Mutating a minibinder against a Leptospira DUF2889 domain-containing protein

The target is a DUF2889 domain-containing protein from Leptospira, possibly just one domain of it.

Target sequence: MSLRKQIQNIPLGLERNMTVAFWWLFDQKPNIAIIESKLYDRYHDISLLIKVDLSKQVILEFEIEERRTPFSSCPGAIVNYDFLVGKKLNRPALEIAIREYRPLSQHGCIRIDQLLFYAVDNFVSALGYELKRRHIPERWNEEIHNPNSEEFQKRSAAVHQWWIKDRVMKDSCFTMSGAMSDDIARKDLEAEPSITTLLLGLRKSAKD

Starting binder sequence: GRRFTFADLLDFYDRAIPALRANGLARHIDLVLDIIFHTYMEAVAEDDDDSEEGGVPDDDFFAELRRRLDAM

Here is the predicted structure of the unmutated complex.
């Protein structure tokens, strides 16, 4: 019997929801993102709001909204996060920053830290998806509605072959190890013009 | 030197996509954009410069990219 079937008649215990949402203000100078990272459960209703300079990828402003906390003293932790302003929105930079401020006996909240890193860990992919949505909306709609099409699979395989060689994503998970790479995708990549050839095509078109 | 900024990245998207379509390279748009975007994002994350305009040094990959766009 599947685990799904085993729980059908068991009362739900704790349900914890963590969400992240992005607002993109590309018409401002500097270009801005606002990120909300939210925790909702029986004991927590907390939002972290982060305003980001997209050119520098630094935190310009933050807000912490604590609508429900398990202890009346939890709101006192908010002042412990003033160090976020001016920090780069990436995990190594923020881990260092948090470590520096903890020896000052100003302790944060583990849930706010979780919300911060949830926003950080989703930022790059969310921005990449937004740029595609804005600049190639036809491909965005195709990818959502037809994820199993042969054309979508070929494009995804090409991106996958690049990612398994990328110094950041290489070996980050089973898929990015290349252990299950598609032979068809490998053949397609070997037939693809190089990035240099594609960029040279841009020059040739301008001249013609 | 000059820096390749997020605004330059947006300008690249606006100019390069039509050029790729016009040259029969539309099927490569996703790959080209992914390479450029992630190269940019990695460079910004590693850059220690406190310049007010942000972005990355406009040398190597991004200088060549800008030069090719300007030649269109």
């Amino acid at each position: 019997m599947s685990l799904r079937k085993q729980i059908q008649n068991i009362p739900l215990g704790l349900e914890r929801n963590m969400t992240v949402a992005f607002w993109w203000l590309f018409d401002q100078k500097p270009n801005i993102a606002i990120i909300e990272s939210k925790l909702y459960d029986r004991y927590h209703d907390i939002s972290l709001l982060i305003k980001v300079d997209l050119s520098k990828q630094v935190i310009l402003e933050f807000e912490i909204e604590e609508r429900r906390t398990p202890f009346s003293s939890c709101p006192g932790a908010i002042v412990n996060y003033d160090f976020l302003v001016g920090k780069k929105l990436n995990r190594p930079a923020l881990e260092i920053a948090i470590r520096e401020y903890r020896p000052l006996s100003q302790h944060g909240c583990i849930r706010i830290d979780q919300l911060l890193f949830y926003a950080v860990d989703n930022f790059v992919s969310a921005l990449g998806y937004e740029l595609k949505r804005r600049h190639i909306p036809e491909r965005w709609n195709e990818e959502i509605h037809n994820p199993n099409s042969e054309e979508f699979q070929k494009r995804s395989a090409a991106v996958h072959q690049w990612w398994i060689k990328d110094r950041v994503m290489k070996d980050s998970c089973f898929t990015m190890s290349g252990a299950m790479s598609d032979d068809i995708a490998r053949k397609d990549l070997e037939a693809e013009p190089s990035i240099t050839t594609l960029l040279l095509g841009l020059r040739k078109s301008a001249k013609d | 030197g000059r820096r390749f900024t997020f605004a330059d990245l947006l300008d690249f998207y606006d100019r390069a996509i039509p050029a790729l379509r016009a040259n029969g390279l539309a099927r490569h748009i996703d790959l080209v954009l992914d390479i450029i975007f992630h190269t940019y994002m990695e460079a910004v994350a590693e850059d220690d410069d406190d310049s007010e305009e942000g972005g990355v040094p406009d040398d190597d990959f991004f200088a060549e990219l800008r030069r090719r766009l300007d030649a269109m």

All structures here are computed, and each mutation's effect is inferred from how a prediction model scores the interface, so nothing is measured.

Q: The reference, meaning the best design so far, begins as the starting binder. What does Y40W in its second helix do?

A: It is predicted to strengthen binding, and W40 is carried forward. The tyrosine only grazes target L54, S55 and Q57, whereas the larger tryptophan rests against S55. Elsewhere, binder V44 now packs against target K56, and binder A7 gains a backbone hydrogen bond to target N31. The benefit may come from this wider settling as much as from the ring itself.

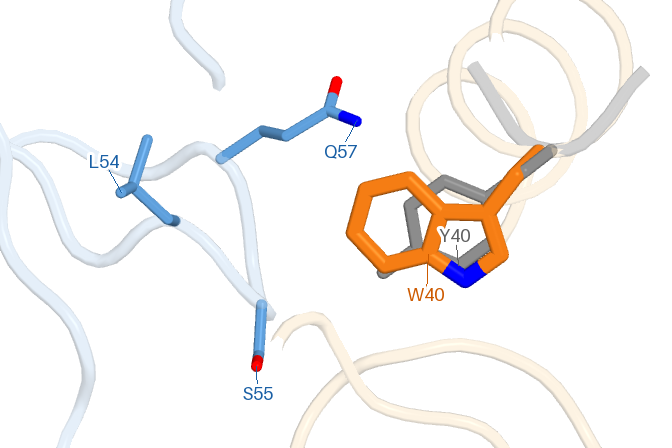
Y40W beside target L54, S55 and Q57, with the old side chain gray, the new one orange and target residues blue. Each close-up shows one of several predicted models, with close polar atoms joined by dashes; only those that persist from model to model count as bonds in the text.

Q: How does H28Y, earlier in the same helix, fare?

A: The score is essentially unchanged, so H28 stays. Histidine lies against target E192 and I195, and tyrosine adds A158 and L189. However, the binder loses the hydrogen bond from A7 to target N31 and a salt bridge from E46 to target R167, which may offset the extra packing.

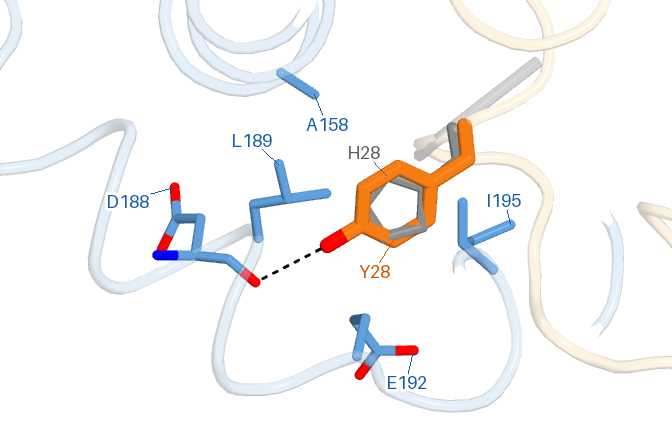
H28Y among target A158, D188, L189, E192 and I195.

Q: What happens when A7D in the first helix is combined with D47S in a loop?

A: The pair is superior by the score, and both mutations enter the reference. Alanine 7 offers only a backbone hydrogen bond to target N31, while aspartate bonds to N31 and forms a salt bridge with target K29. Binder position 47 goes from a backbone hydrogen bond with target K88 to a faint touch. The new charge pair looks attractive, but neither mutation can be credited alone.

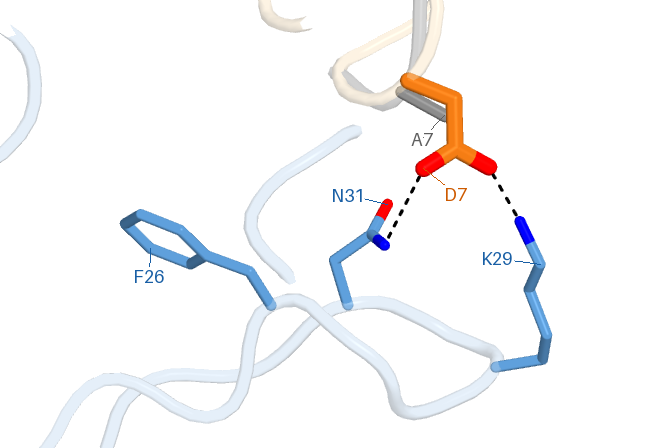
A7D near target F26, K29 and N31.

Q: What comes of D34Y, in the middle of the second helix?

A: It is predicted to be tolerated, with no advantage, and D34 remains. The aspartate's salt bridge to target K132 gives way to tyrosine packing against target V159, W162 and W163, with a hydrogen bond to W163. With a lysine on one side and tryptophans on the other, this site appears to suit either chemistry.

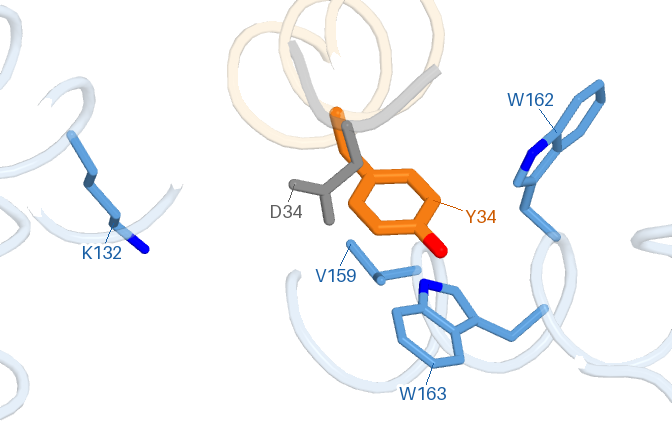
D34Y with target K132, V159, W162 and W163.

Q: How does the binder respond to F6Y in the first helix together with the loop mutation E52D?

A: Predicted binding weakens sharply, and both are discarded. The model cannot place this variant reliably, so its contacts are unknown. In the reference, binder F6 nestles among target F26, N31, L54, S55 and L127, while binder E52 scarcely reaches target K56. An added hydroxyl could fit poorly in the largely nonpolar surroundings of F6, though the paired change leaves the cause unproven.

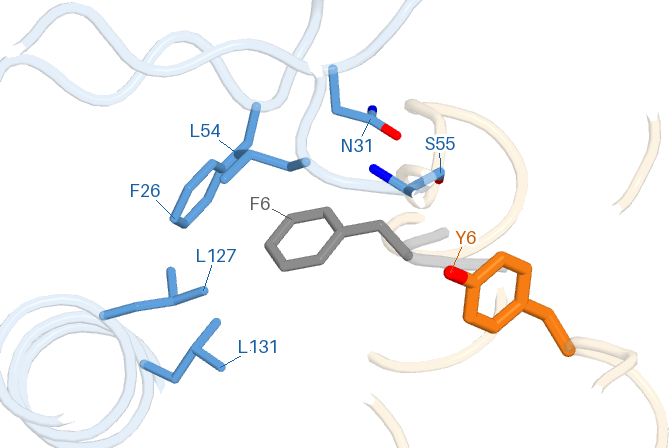
F6Y overlaid on the earlier design's pose, with target F26, N31, L54, S55, L127 and L131.

Q: What is the effect of L25Y, near the start of the second helix?

A: This step is predicted to be advantageous, and Y25 joins the reference. Leucine only brushes target E192 and S194. Tyrosine packs against target S194, I195 and L198 and hydrogen-bonds to the backbone of A191 and P193, so its ring and polar tip probably both help. Binder F12 also gains packing with target L199, and binder D11 a salt bridge with target K204. Binder R2 comes near that lysine's like charge, and binder R27 loses its salt bridge to target E192.

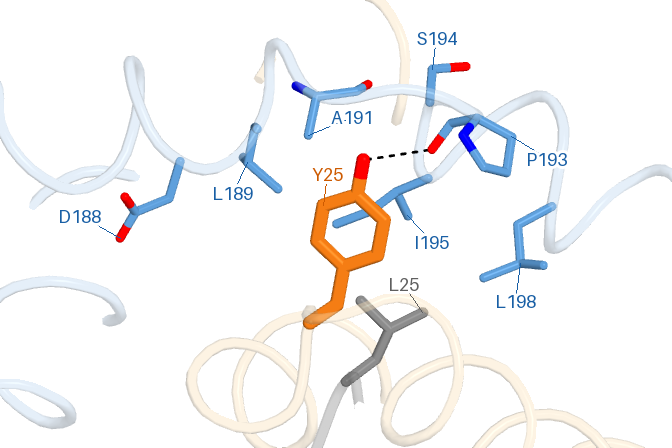
L25Y beside target D188, L189, A191, P193, S194, I195 and L198.

Q: What if the reversal D7A is paired with D58E in the third helix?

A: The score hardly moves, and the reference keeps both aspartates. Position 7 gives up its salt bridge to target K29, retaining a backbone hydrogen bond to N31. The longer E58 preserves the salt bridge to target R203 and adds packing there, while binder E42 and E46 gain salt bridges to target R167. The K29 pairing thus seems dispensable here, although these gains could mask its loss.

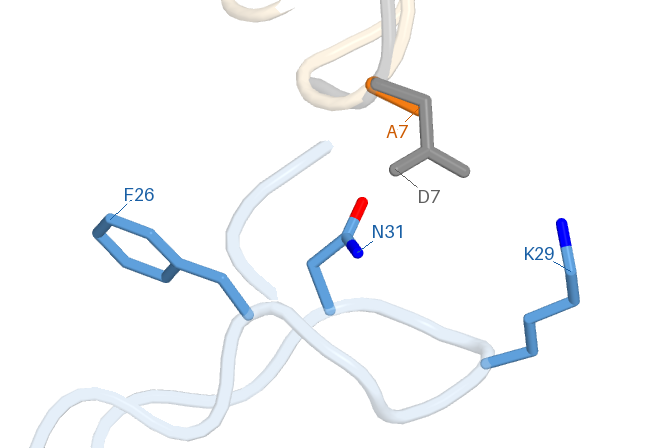
D7A near target F26, K29 and N31.

Q: Where do I29T and E42K, both in the second helix, lead?

A: Together they are far inferior by the score, and neither is kept. No trustworthy pose emerges. In the reference, binder I29 packs against target I136, and binder E42 is only loosely in touch with target V168. Threonine may weaken a hydrophobic contact, and lysine may be repelled by target R167, which E42 pairs with in some models. This step cannot separate the two.

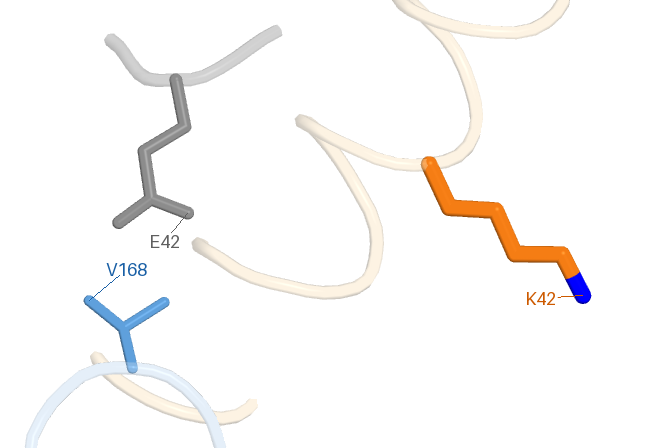
E42K overlaid on the earlier design's pose, beside target V168.

Q: What does Y25D do at the start of the second helix?

A: It is predicted to be severely damaging, so Y25 stays. Aspartate loses the tyrosine's hydrogen bonds to the target backbone at A191 and P193 and its packing against S194, I195 and L198. It also puts a negative charge near target E192. Lost packing plus repulsion would explain why this patch favors tyrosine and treats aspartate so poorly.

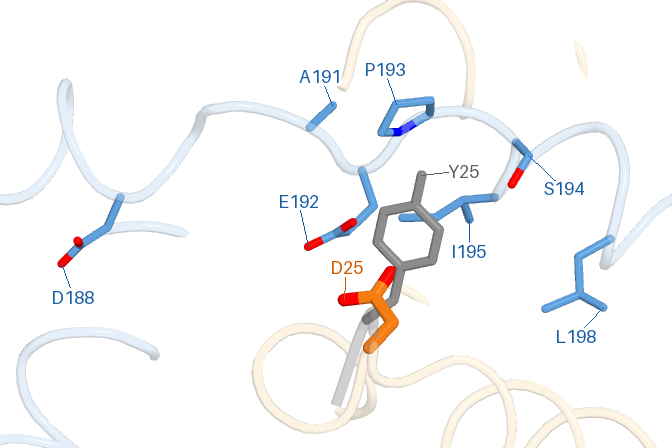
Y25D with target D188, A191, E192, P193, S194, I195 and L198.

Q: How does F62T in the third helix compare with the reference?

A: The two score about level, and F62 is retained. Phenylalanine lies against target L200 and R203, which the small threonine hardly reaches. Binder F4 and F12 take up packing against R203, perhaps compensating, while the salt bridges from binder D11 to target K204 and binder D59 to R203 disappear. This part of the interface appears able to rearrange.

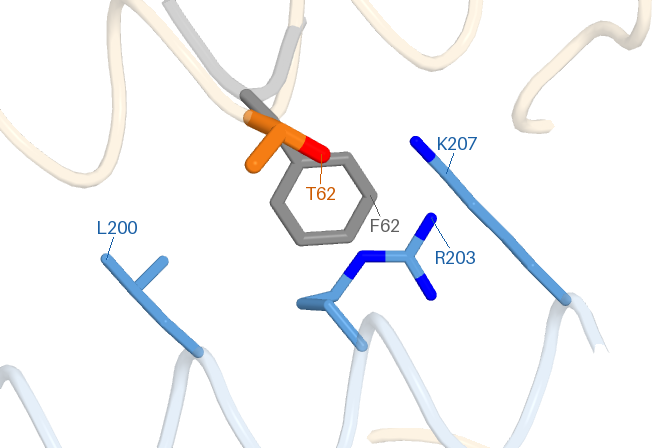
F62T near target L200, R203 and K207.

Q: What follows from I29F alone, in the second helix?

A: It is predicted to weaken binding greatly and is dropped. Isoleucine packs against target I136, but the phenylalanine variant has no dependable pose to inspect. A rigid ring may be too bulky here. Since the variant carrying threonine also scores badly, albeit with a second mutation, the position may need both the size and the nonpolar character of isoleucine.

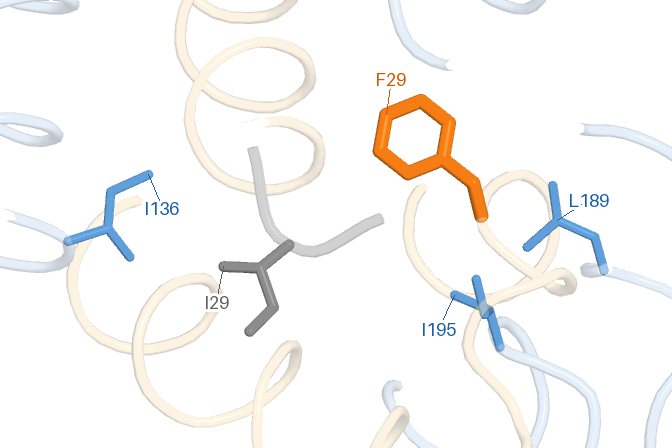
I29F overlaid on the earlier design's pose, with target I136, L189 and I195.

Q: And L20F, late in the first helix?

A: The variant is much inferior by the score, so L20 stays. Leucine packs against target I195, and with phenylalanine the model finds no convincing arrangement of the complex. Both side chains are hydrophobic, which suggests a problem of shape, either against the target or within the binder.

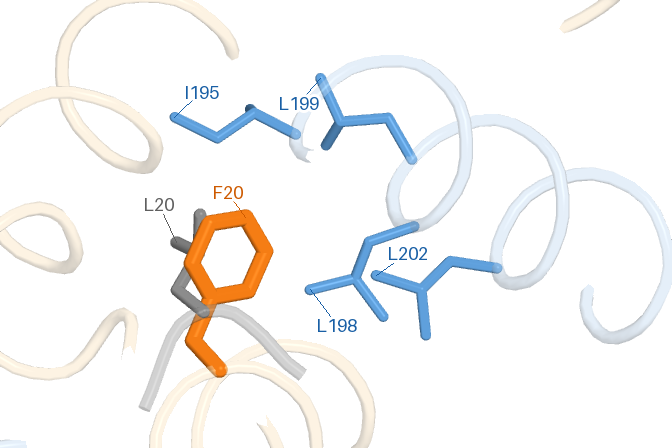
L20F beside target I195, L198, L199 and L202.

Q: What does E42D, late in the second helix, change?

A: Predicted binding is about the same, and E42 remains. Glutamate just skims target V168, and the shorter aspartate has no consistent target partner, although binder H38 gains packing with target W162. The length of this acidic side chain seems unimportant, but that says little about reversing its charge.

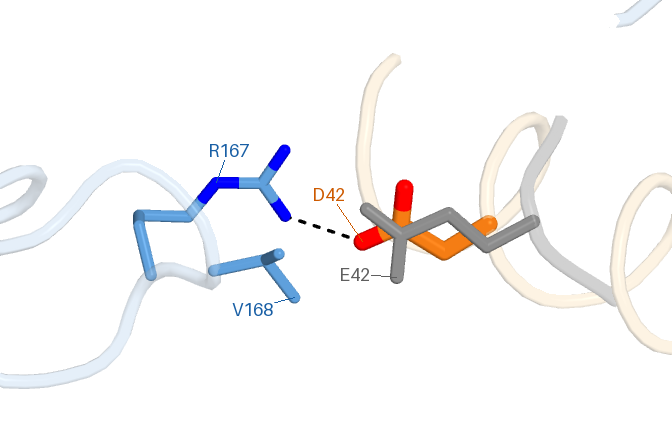
E42D near target R167 and V168.

Q: How does R15L in the first helix turn out?

A: The prediction is for much weaker binding, and R15 is kept. Arginine hydrogen-bonds to the backbone of target L202 and packs against L202 and K204, despite sharing the lysine's positive charge. Leucine makes only glancing contact with target L202 and A206. Binder D11 also loses its salt bridge to K204, and binder I17 its packing with target I136. Arginine's reach and hydrogen bonding probably outweigh the nearby like charge.

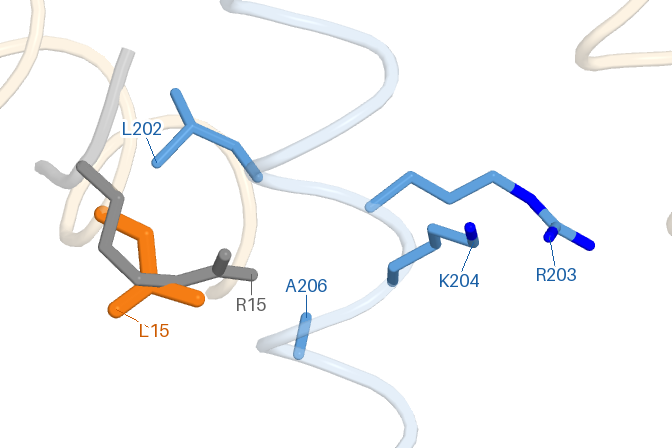
R15L with target L202, R203, K204 and A206.

Q: What is the result of L31I in the second helix?

A: It is predicted to be tolerated without improving on the reference, which keeps L31. Leucine rests on target W162, and isoleucine touches A158 and V159 as well. Binder I36 also picks up target L199. Either aliphatic side chain seems adequate against the tryptophan, and the extra contacts bring no evident reward.

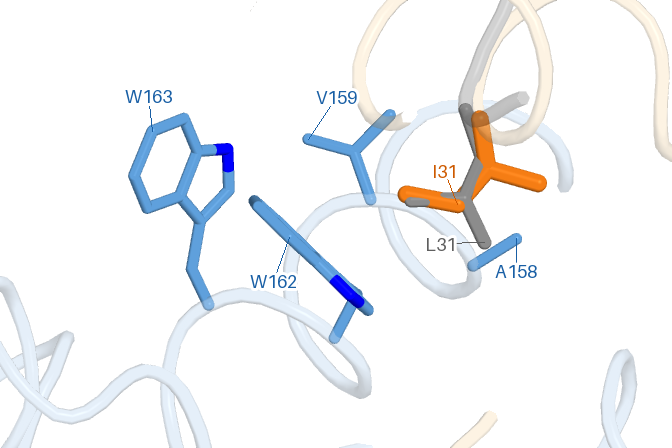
L31I beside target A158, V159, W162 and W163.

Q: How does H28N in the second helix fare?

A: It is neutral by the score and is not adopted. Histidine in the current reference packs against target D188, L189 and I195, while asparagine keeps only L189. Binder L31 gains contact with target A158, and binder E46 pairs with target R167. As both a larger and a smaller residue leave the score level, position 28 appears permissive.

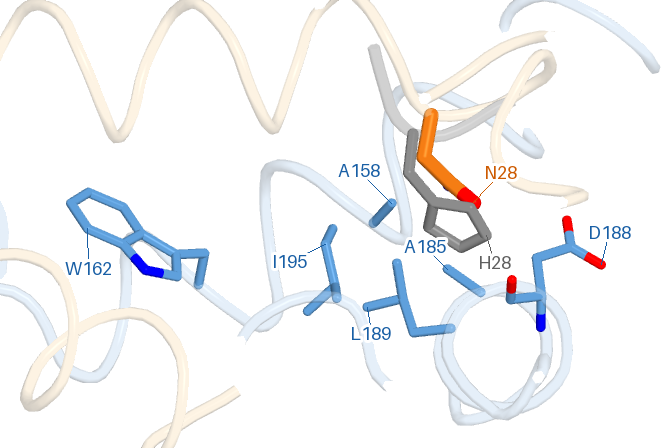
H28N among target A158, W162, A185, D188, L189 and I195.

Q: What happens when W40Y restores the original residue in the second helix?

A: Predicted binding barely changes, and W40 stays. Tryptophan packs against target S55, whereas tyrosine now hydrogen-bonds to the backbone of target L54 and S55, which it only grazed at the start. Tryptophan's earlier advantage therefore seems to depend on the rest of the binder, and here either ring finds a useful contact.

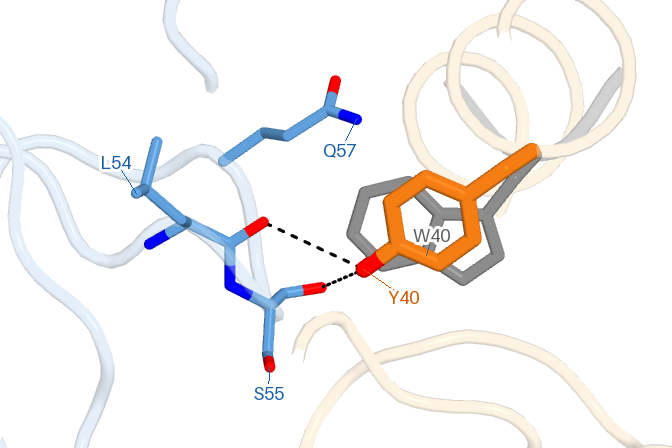
W40Y beside target L54, S55 and Q57.

Q: What does D30S in the second helix do?

A: It is predicted to be tolerated, with no gain, so D30 remains. Aspartate forms salt bridges with target K132 and R139 and packs against V159, while serine keeps just a hydrogen bond to K132. The contacts do not explain why the loss costs so little, though salt bridges often contribute modestly because charged groups must shed water to form them.

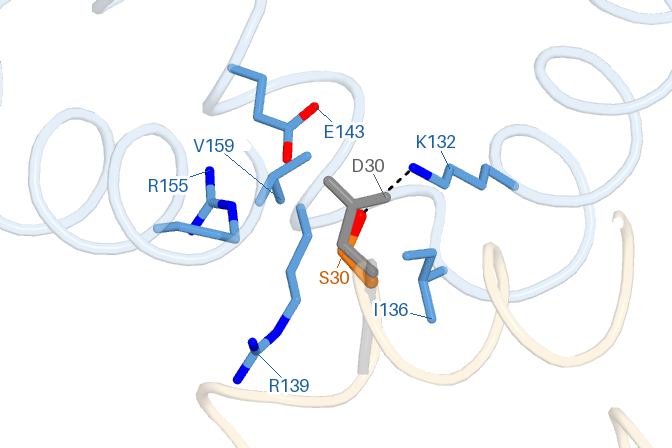
D30S with target K132, I136, R139, E143, R155 and V159.

The best design overall is the reference reached with L25Y, carrying A7D, L25Y, Y40W and D47S. It is far superior to the start by the score, and its interface is modelled with confidence.

Final binder sequence: GRRFTFDDLLDFYDRAIPALRANGYARHIDLVLDIIFHTWMEAVAESDDDSEEGGVPDDDFFAELRRRLDAM

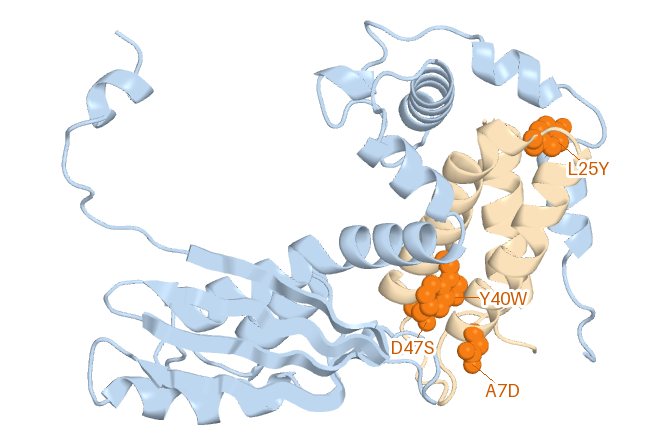
The final complex, with the target pale blue, the binder pale orange and side chains that differ from the start as orange spheres.

The predictions favor a binder that covers the target's hydrophobic helical surfaces with well-fitted side chains and reaches the adjoining backbone with hydrogen bonds. The clearest preferences are tyrosine at binder position 25, against target A191 to L198, and arginine at 15, bonding to the backbone of target L202. Leucine at 20 and isoleucine at 29 suit target I195 and I136, respectively. Binder F6, F37 and M41 pack around target L127 and look central, but F6 is changed only in a pair and the other two are untested.

There is more latitude elsewhere in the binder. Position 40 accepts tryptophan or tyrosine in the final background, 31 takes leucine or isoleucine, and 34 takes aspartate or tyrosine. Positions 28, 30 and 62 tolerate smaller polar residues, and several salt bridges can be given up at little predicted cost. D7 and S47 are favored as a pair, with their separate contributions unresolved.

The predictions argue against phenylalanine at binder positions 20 and 29, aspartate at 25 near target E192, and leucine in place of R15. They also disfavor F6Y with E52D and I29T with E42K, although the responsible mutation in each pair remains uncertain.